Mutations in a minibinder against acylphosphatase

The target is an acylphosphatase from Planctomycetota.

Target sequence: MKQQRIVYFSGTVQGVGFRFTACRAAAGFDVTGCVRNLPDGRVHCLIEGQGDQIDAFLEELERRMRGYIRHTTQQTAPPSGRWESFDVAY

Starting binder sequence: SGINFEELQALAFRVVAAVEERTGRELDDDEVDFIFMAADLLANGGENPRIRRKILAYLRRLERILAAKGDDYRLIAEEVIRLARAR

Predicted complex (target, then binder):
């Protein structure tokens, strides 16, 4: 069953290639959505796909960004179906 | 053939440090993303054609952003090439 995951990352997460890393990691999983920097210094990810694919993507992203992420929050929502790929949003 | 993510990250941060030293200023998020994408392309050759096309399209966008800021993206590209070859 597809779902949407809304994730916020806090820490030293901007200016460290986070958006690139998220897009690169997403290529290894069946997920769509976006990653963006927020004005408050957080990084926002909106991810759609099967729950296990989303979990695997997030595990890999958090592994790659180990040491930069201090806090992560997640929420699950119904999928919007509007995302065809995983890209940087501005 | 290519480099793993940890090697790519180390290369990218070495380039960031070198460019900041030469320019005397901190790079912004778009400049750092440009460095990661350029290093990935050079070190890994854009092995997946779909990913390569996305990287190239994004690099053109970042190039325009950097040029509009008055930044010399060529300095950044030169440091990526130099440090990628020296690793």
């Amino acid at each position: 069953m597809k779902q949407q995951r809304i994730v916020y990352f806090s820490g030293t997460v901007q200016g460290v290639g986070f958006r690139f890393t998220a897009c690169r990691a997403a290529a290894g999983f069946d997920v769509t959505g976006c990653v963006r920097n927020l004005p408050d210094g957080r990084v926002h990810c909106l991810i759609e796909g099967q729950g296990d694919q989303i979990d695997a993507f997030l595990e890999e992203l958090e592994r790659r960004m180990r040491g930069y992420i201090r806090h992560t929050t997640q929420q699950t929502a119904p999928p919007s179906g509007r995302w065809e790929s995983f890209d940087v949003a501005y | 053939s290519g480099i793993n993510f940890e090697e790519l990250q180390a290369l990218a941060f070495r380039v960031v440090a070198a460019v900041e030293e030469r320019t005397g200023r901190e790079l912004d998020d778009d400049e750092v993303d440009f460095i990661f994408m350029a290093a990935d392309l050079l070190a890994n050759g854009g092995e997946n054609p779909r990913i390569r096309r996305k990287i190239l399209a994004y690099l053109r966008r970042l190039e325009r952003i950097l040029a509009a800021k008055g930044d010399d993206y060529r300095l950044i590209a030169e440091e990526v090439i130099r440090l990628a070859r020296a690793r």

All structures and binding outcomes here are computed predictions, with no experiment behind them.

1. Q: With the starting design as the reference, in which direction does F5L shift predicted affinity? A: Downward, and steeply. Phe5, in the binder's first helix, rests against target Thr21 and Arg64, whereas leucine reaches only Arg64. Binder Glu6 also loses its salt bridge to target Arg63, and binder Phe13 and Val32 lose touch with target Tyr68 and Gly15, respectively. The broad aromatic ring probably seats this helix in a way the smaller leucine cannot.

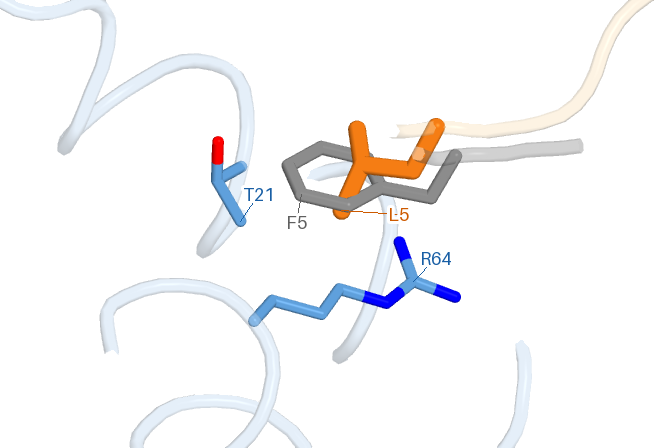
F5L beside target Thr21 and Arg64, with the old side chain in gray, the new one in orange and target residues in blue. Only one of the repeated predictions is pictured each time, with dashes for its possible hydrogen bonds; some don't hold up in repeat predictions, and the text doesn't count them.

2. Q: Does the Y58F mutant show enhanced predicted affinity over the reference? A: No, diminished. In the binder's third helix, Tyr58 lies against target Val88 and hydrogen-bonds to target Tyr90. Phenylalanine preserves the packing but has no hydroxyl to make the bond, which is the likely cause of the decline.

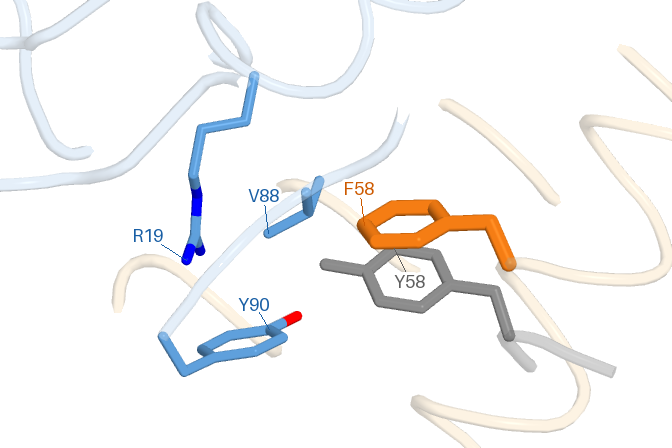
Y58F with target Arg19, Val88 and Tyr90.

3. Q: How is the double mutant F5W with D30W expected to fare against the reference? A: Far worse. The complex cannot be modelled reliably, so nothing can be said about what replaces the packing of binder Phe5 on target Thr21 and Arg64, or the salt bridge from binder Asp30, in the second helix, to target Arg19. Tryptophan may be too bulky at either site, and D30W also removes a charge, but the blame cannot be assigned to one mutation.

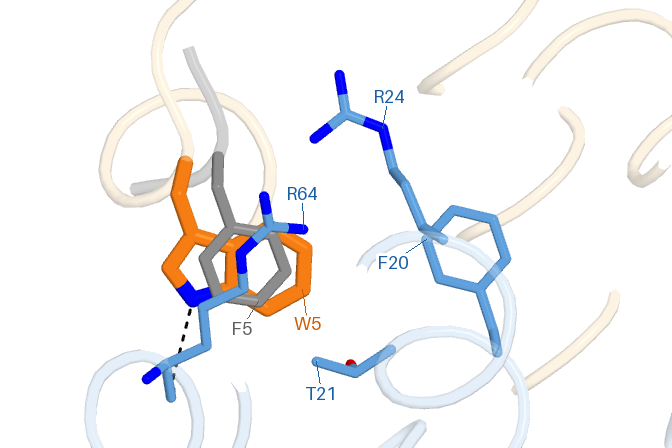
F5W with target Phe20, Thr21, Arg24 and Arg64.

4. Q: True or false: F5Y would boost the binder's predicted affinity. A: False; it stays about level. Tyrosine packs against target Thr21 and Arg64 just as phenylalanine does, and adds a hydrogen bond to Thr21 that brings no evident gain. Taken with the leucine result, this suggests that the six-membered ring is what matters. The reference keeps Phe5.

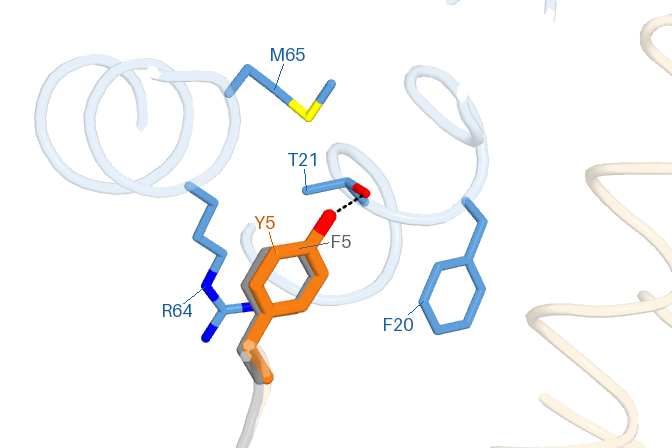
F5Y with target Phe20, Thr21, Arg64 and Met65.

5. Q: Where is the D30E mutant predicted to land relative to the reference? A: Far below it. Binder Asp30 forms a salt bridge with target Arg19, but glutamate gives up that pairing and leans on target Tyr90. Since the charge is the same, the extra methylene presumably carries the carboxylate out of position. Even a conservative mutation can be costly where geometry is tight.

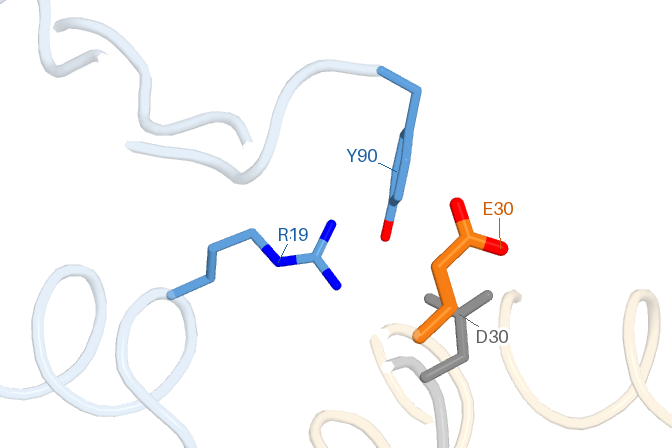
D30E with target Arg19 and Tyr90.

6. Q: In which direction is D29S expected to move affinity? A: Upward, and this mutant becomes the reference. Asp29, in the binder's second helix, touches target Gln14 and hydrogen-bonds to target Asn37 and the Gly15 backbone. Serine retains only the bond from its own backbone to target Arg19. Meanwhile binder Tyr58 gains packing on target Cys23 and Asp87, plus a hydrogen bond to Asp87. A small neutral residue may avoid the cost of stripping water from a charge beside this loop, letting the binder settle better.

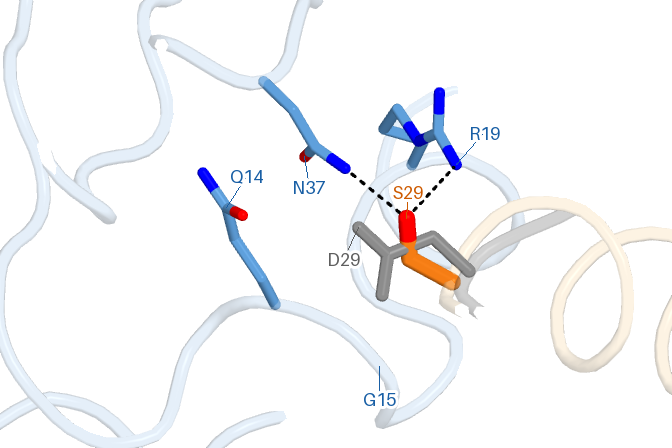
D29S with target Gln14, Gly15, Arg19 and Asn37.

7. Q: Does R61L enhance computed affinity over the new reference? A: No, it greatly diminishes it. Arginine and leucine at this third-helix position both pack against target Tyr90, but in the mutant, binder Tyr58 loses its contacts with target Cys23 and Asp87. Arginine's reach and polar tip may suit this edge of the target better than a short hydrophobic group, although the local contacts do not explain so large a drop.

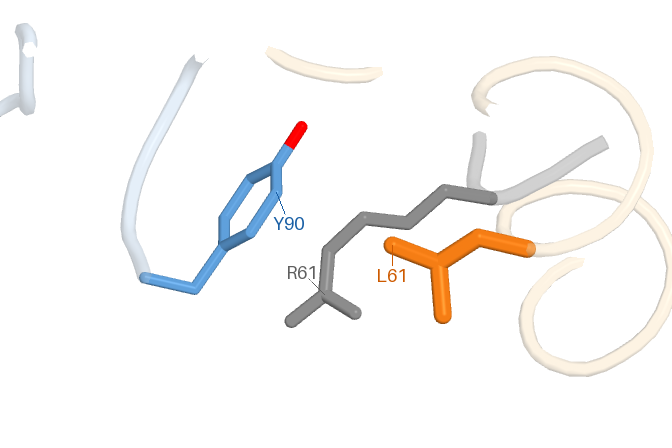
R61L with target Tyr90.

8. Q: True or false: F36L would strengthen predicted binding. A: False; it weakens sharply. Phe36, in the binder's second helix, covers target Val16, Gly17 and Phe20, where a loop runs into a helix. With leucine, no dependable binding arrangement emerges. Glycine leaves the target backbone exposed, and a flat ring probably covers that surface and its hydrophobic neighbors better than a branched side chain does.

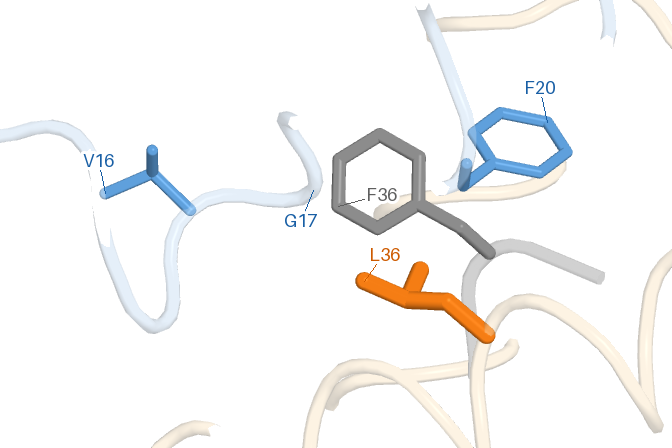
F36L with target Val16, Gly17 and Phe20.

9. Q: How does D33Y fare against the reference in the predictions? A: Much worse. Asp33, in the binder's second helix, lies against target Arg19 and forms a salt bridge with it. Tyrosine spreads across target Arg19, Phe20 and Val88 but cannot pair charges, and binder Tyr58 parts from target Cys23 and Asp87. Wider packing apparently cannot replace an acid beside this arginine.

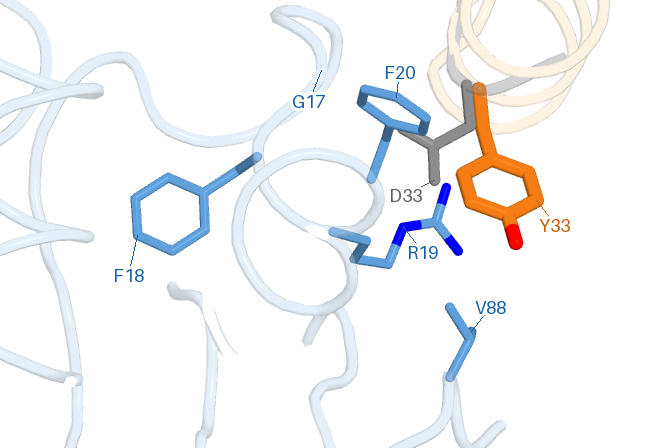
D33Y with target Gly17, Phe18, Arg19, Phe20 and Val88.

10. Q: Where does the M37A mutant land in predicted affinity? A: Far above the reference, which it replaces, carrying D29S along. Methionine and alanine at this second-helix position both contact target Phe20. With alanine, binder Tyr58 also reaches Phe20, while giving up target Cys23 and Asp87. Methionine may have crowded the Phe20 ring, so that trimming it permits a closer fit. The result also shows that Tyr58 can do without those Cys23 and Asp87 contacts.

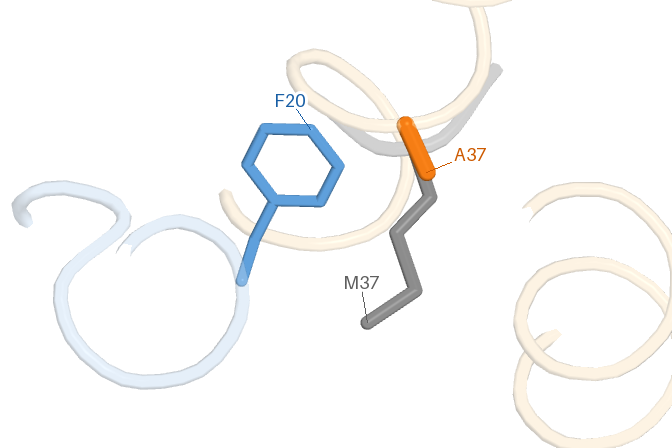
M37A with target Phe20.

11. Q: Which way does F13R shift predicted affinity? A: Neither way to any real extent, so the reference keeps Phe13. This first-helix ring packs against target Val16 and Tyr68, and arginine exchanges that packing for a hydrogen bond to Tyr68. In addition, binder Gln9 bonds to the backbone of target Arg64, and binder Ile51 meets target Ala27. The gains plausibly offset the lost hydrophobic contact.

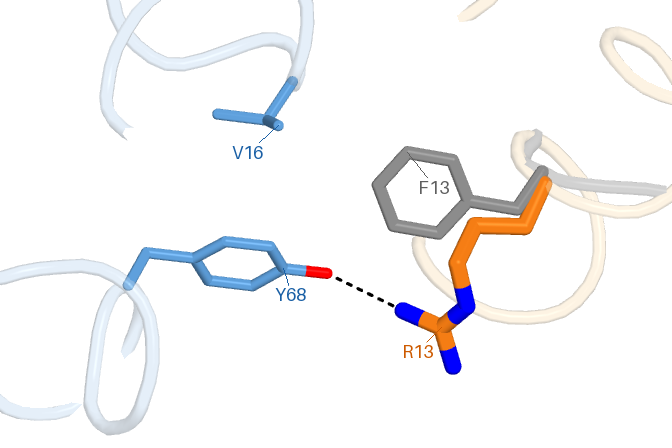
F13R with target Val16 and Tyr68.

12. Q: Does the mutant combining E31S and A84V show enhanced predicted affinity? A: Yes, and both mutations join the reference. Neither binder position, 31 in the second helix or 84 in the fourth, makes lasting contact with the target before or after. However, binder Asp30 gains a hydrogen bond to target Tyr90, and binder Asp33 now packs against target Phe20 and bonds to its backbone. The benefit seems indirect, perhaps through local charge or helix packing, and cannot be credited to either mutation alone.

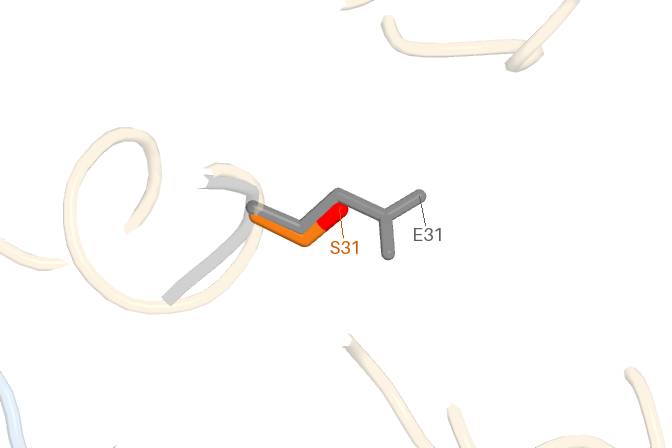
E31S, with no target residue near enough to be drawn.

13. Q: How is L62A expected to fare compared with this reference? A: Worse. Leu62, in the binder's third helix, only grazes target Tyr90, and alanine has no consistent partner. Binder Lys54 picks up target Ala27, and binder Tyr58 gains target Cys23 and a bond to the Phe20 backbone. Against that, binder Leu8 leaves Phe20, and the newly formed hydrogen bonds of binder Asp30 and Asp33 disappear. Leucine probably helps hold the helices in alignment.

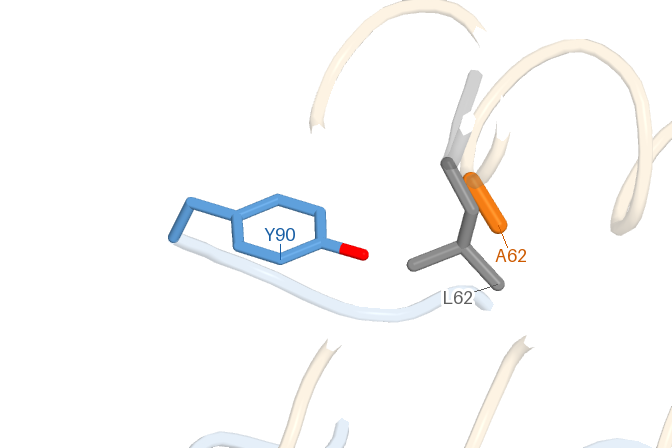
L62A with target Tyr90.

14. Q: True or false: D33H would raise modelled affinity. A: False; it falls a long way. Histidine still sits against target Arg19 and Phe20, but lacks aspartate's salt bridge to the former and its bond to the backbone of the latter. Binder Asp30 also loses its bond to target Tyr90, and binder Lys54 separates from target Cys23 and Asp87. As with tyrosine, a largely neutral ring appears to be a poor substitute for a compact negative charge.

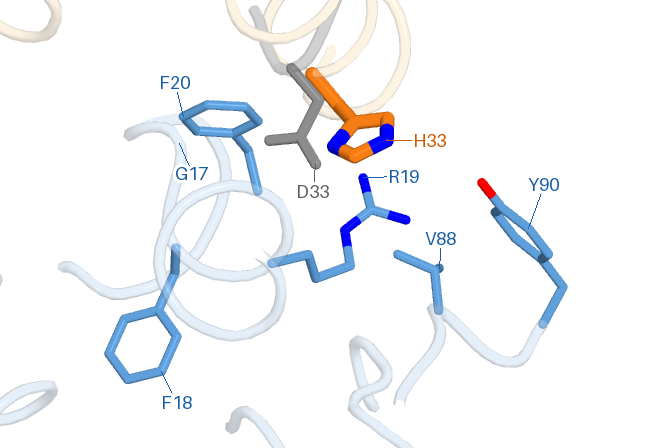
D33H with target Gly17, Phe18, Arg19, Phe20, Val88 and Tyr90.

15. Q: Where do the predictions place the double mutant K54R with Y58P? A: Below the reference. In the binder's third helix, Lys54 touches target Cys23, bonds to the backbone of target Phe86 and forms a salt bridge with target Asp87; arginine merely rests on target Ala27. Proline loses Tyr58's packing on target Phe20 and Val88, and may distort the helix. Hydrogen bonds from binder Ser29, Asp30 and Asp33 vanish too. Either mutation, or both, could be responsible.

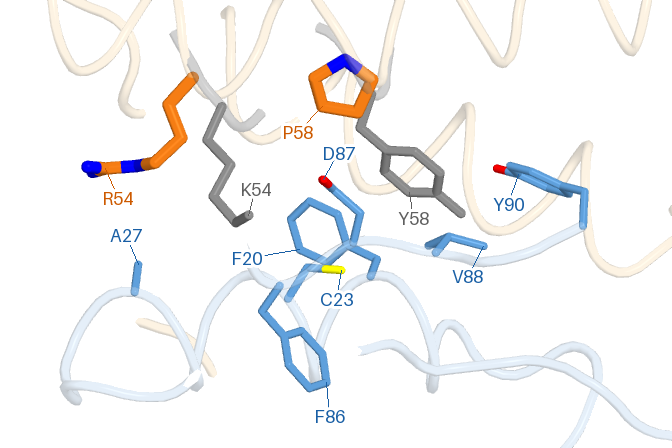
K54R and Y58P with target Phe20, Cys23, Ala27, Phe86, Asp87, Val88 and Tyr90.

16. Q: In which direction does Q9R move computed affinity? A: Neither; it is essentially unchanged, and the reference stays. Gln9, in the binder's first helix, brushes target Arg64 and Tyr68. Arginine packs against Tyr68 and hydrogen-bonds to the Arg64 backbone. These contacts may only just repay the cost of immobilizing a long, well-hydrated side chain near another positive charge.

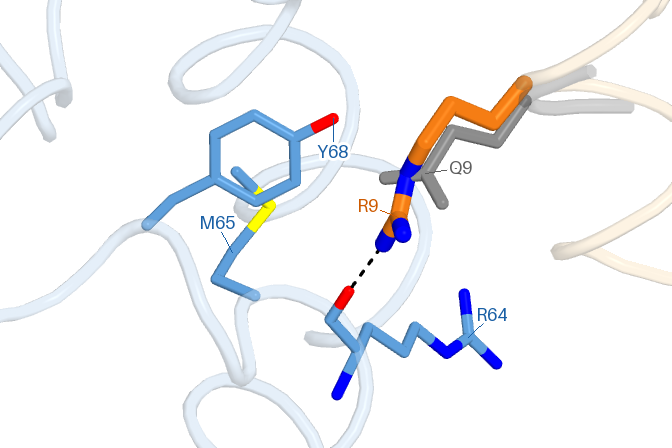
Q9R with target Arg64, Met65 and Tyr68.

17. Q: Does N44Q show enhanced predicted affinity over the reference? A: No, it is greatly diminished. Asparagine and glutamine at this second-helix position both make only glancing contact with target Arg24. Yet binder Glu6 loses its salt bridge to target Arg63, and binder Asp30 and Asp33 lose their hydrogen bonds to target Tyr90 and the Phe20 backbone. The longer side chain might nudge the whole binder, but its own contacts leave the result unexplained.

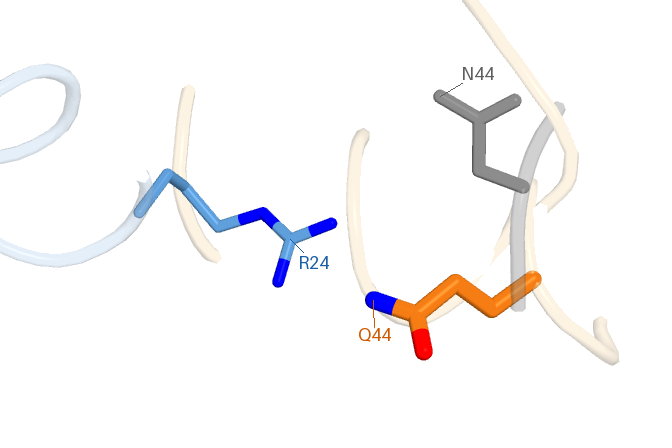
N44Q with target Arg24.

18. Q: How is I55D predicted to fare against the reference? A: Worse. Ile55, in the binder's third helix, packs against target Phe20 and Arg24. Aspartate scarcely reaches Phe20 and forms no salt bridge with Arg24. Packing is also lost between binder Asp33 and Phe20, and between binder Asp40 and Arg24. Despite the nearby positive charge, this spot seems to need a hydrophobic side chain.

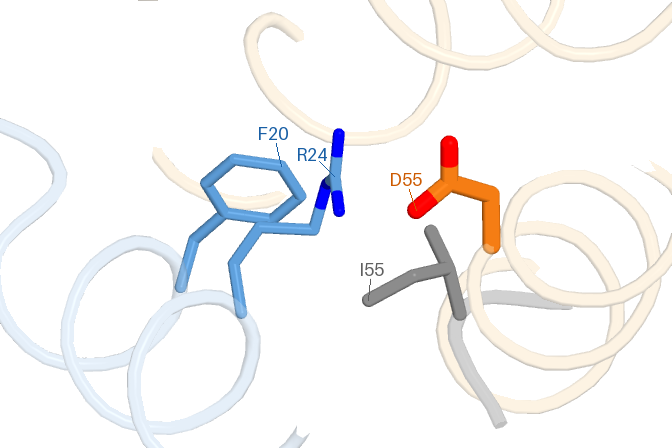
I55D with target Phe20 and Arg24.

The best design overall is mutant 12, which carries D29S, E31S, M37A and A84V. Its interface is modelled with confidence, and its predicted binding is far better than that of the starting design.

Final binder sequence: SGINFEELQALAFRVVAAVEERTGRELDSDSVDFIFAAADLLANGGENPRIRRKILAYLRRLERILAAKGDDYRLIAEEVIRLVRAR

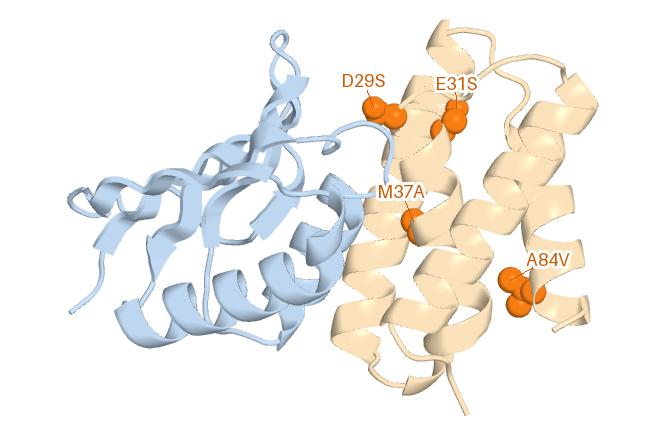
The whole final complex, with the target in pale blue, the binder in pale orange and side chains that differ from the start as orange spheres.

The predictions favor a binder that surrounds target Phe20 with well-fitted hydrophobic groups: aromatic Phe36 and Tyr58, aliphatic Leu8 and Ile55, and a small alanine at position 37. Beside this patch they favor short acids, with binder Asp30 and Asp33 pairing with target Arg19, while binder Asp40 pairs with target Arg24. Binder position 5 does best with phenylalanine or tyrosine against target Thr21 and Arg64, and position 29 prefers serine to aspartate. Along the target's stretch from Phe86 to Tyr90, the favored design keeps binder Lys54, Tyr58 and Arg61, whose side chains offer both packing surface and polar tips. Binder positions 9 and 13 accept arginine without gain.

The predictions argue against leucine at binder positions 5, 36 or 61, a longer acid at 30, a ring in place of the acid at 33, an acid at 55, and removal of the hydroxyl at 58. They also favor keeping binder Asn44 and Leu62, which hardly meet the target but appear to support the fit of the residues that do.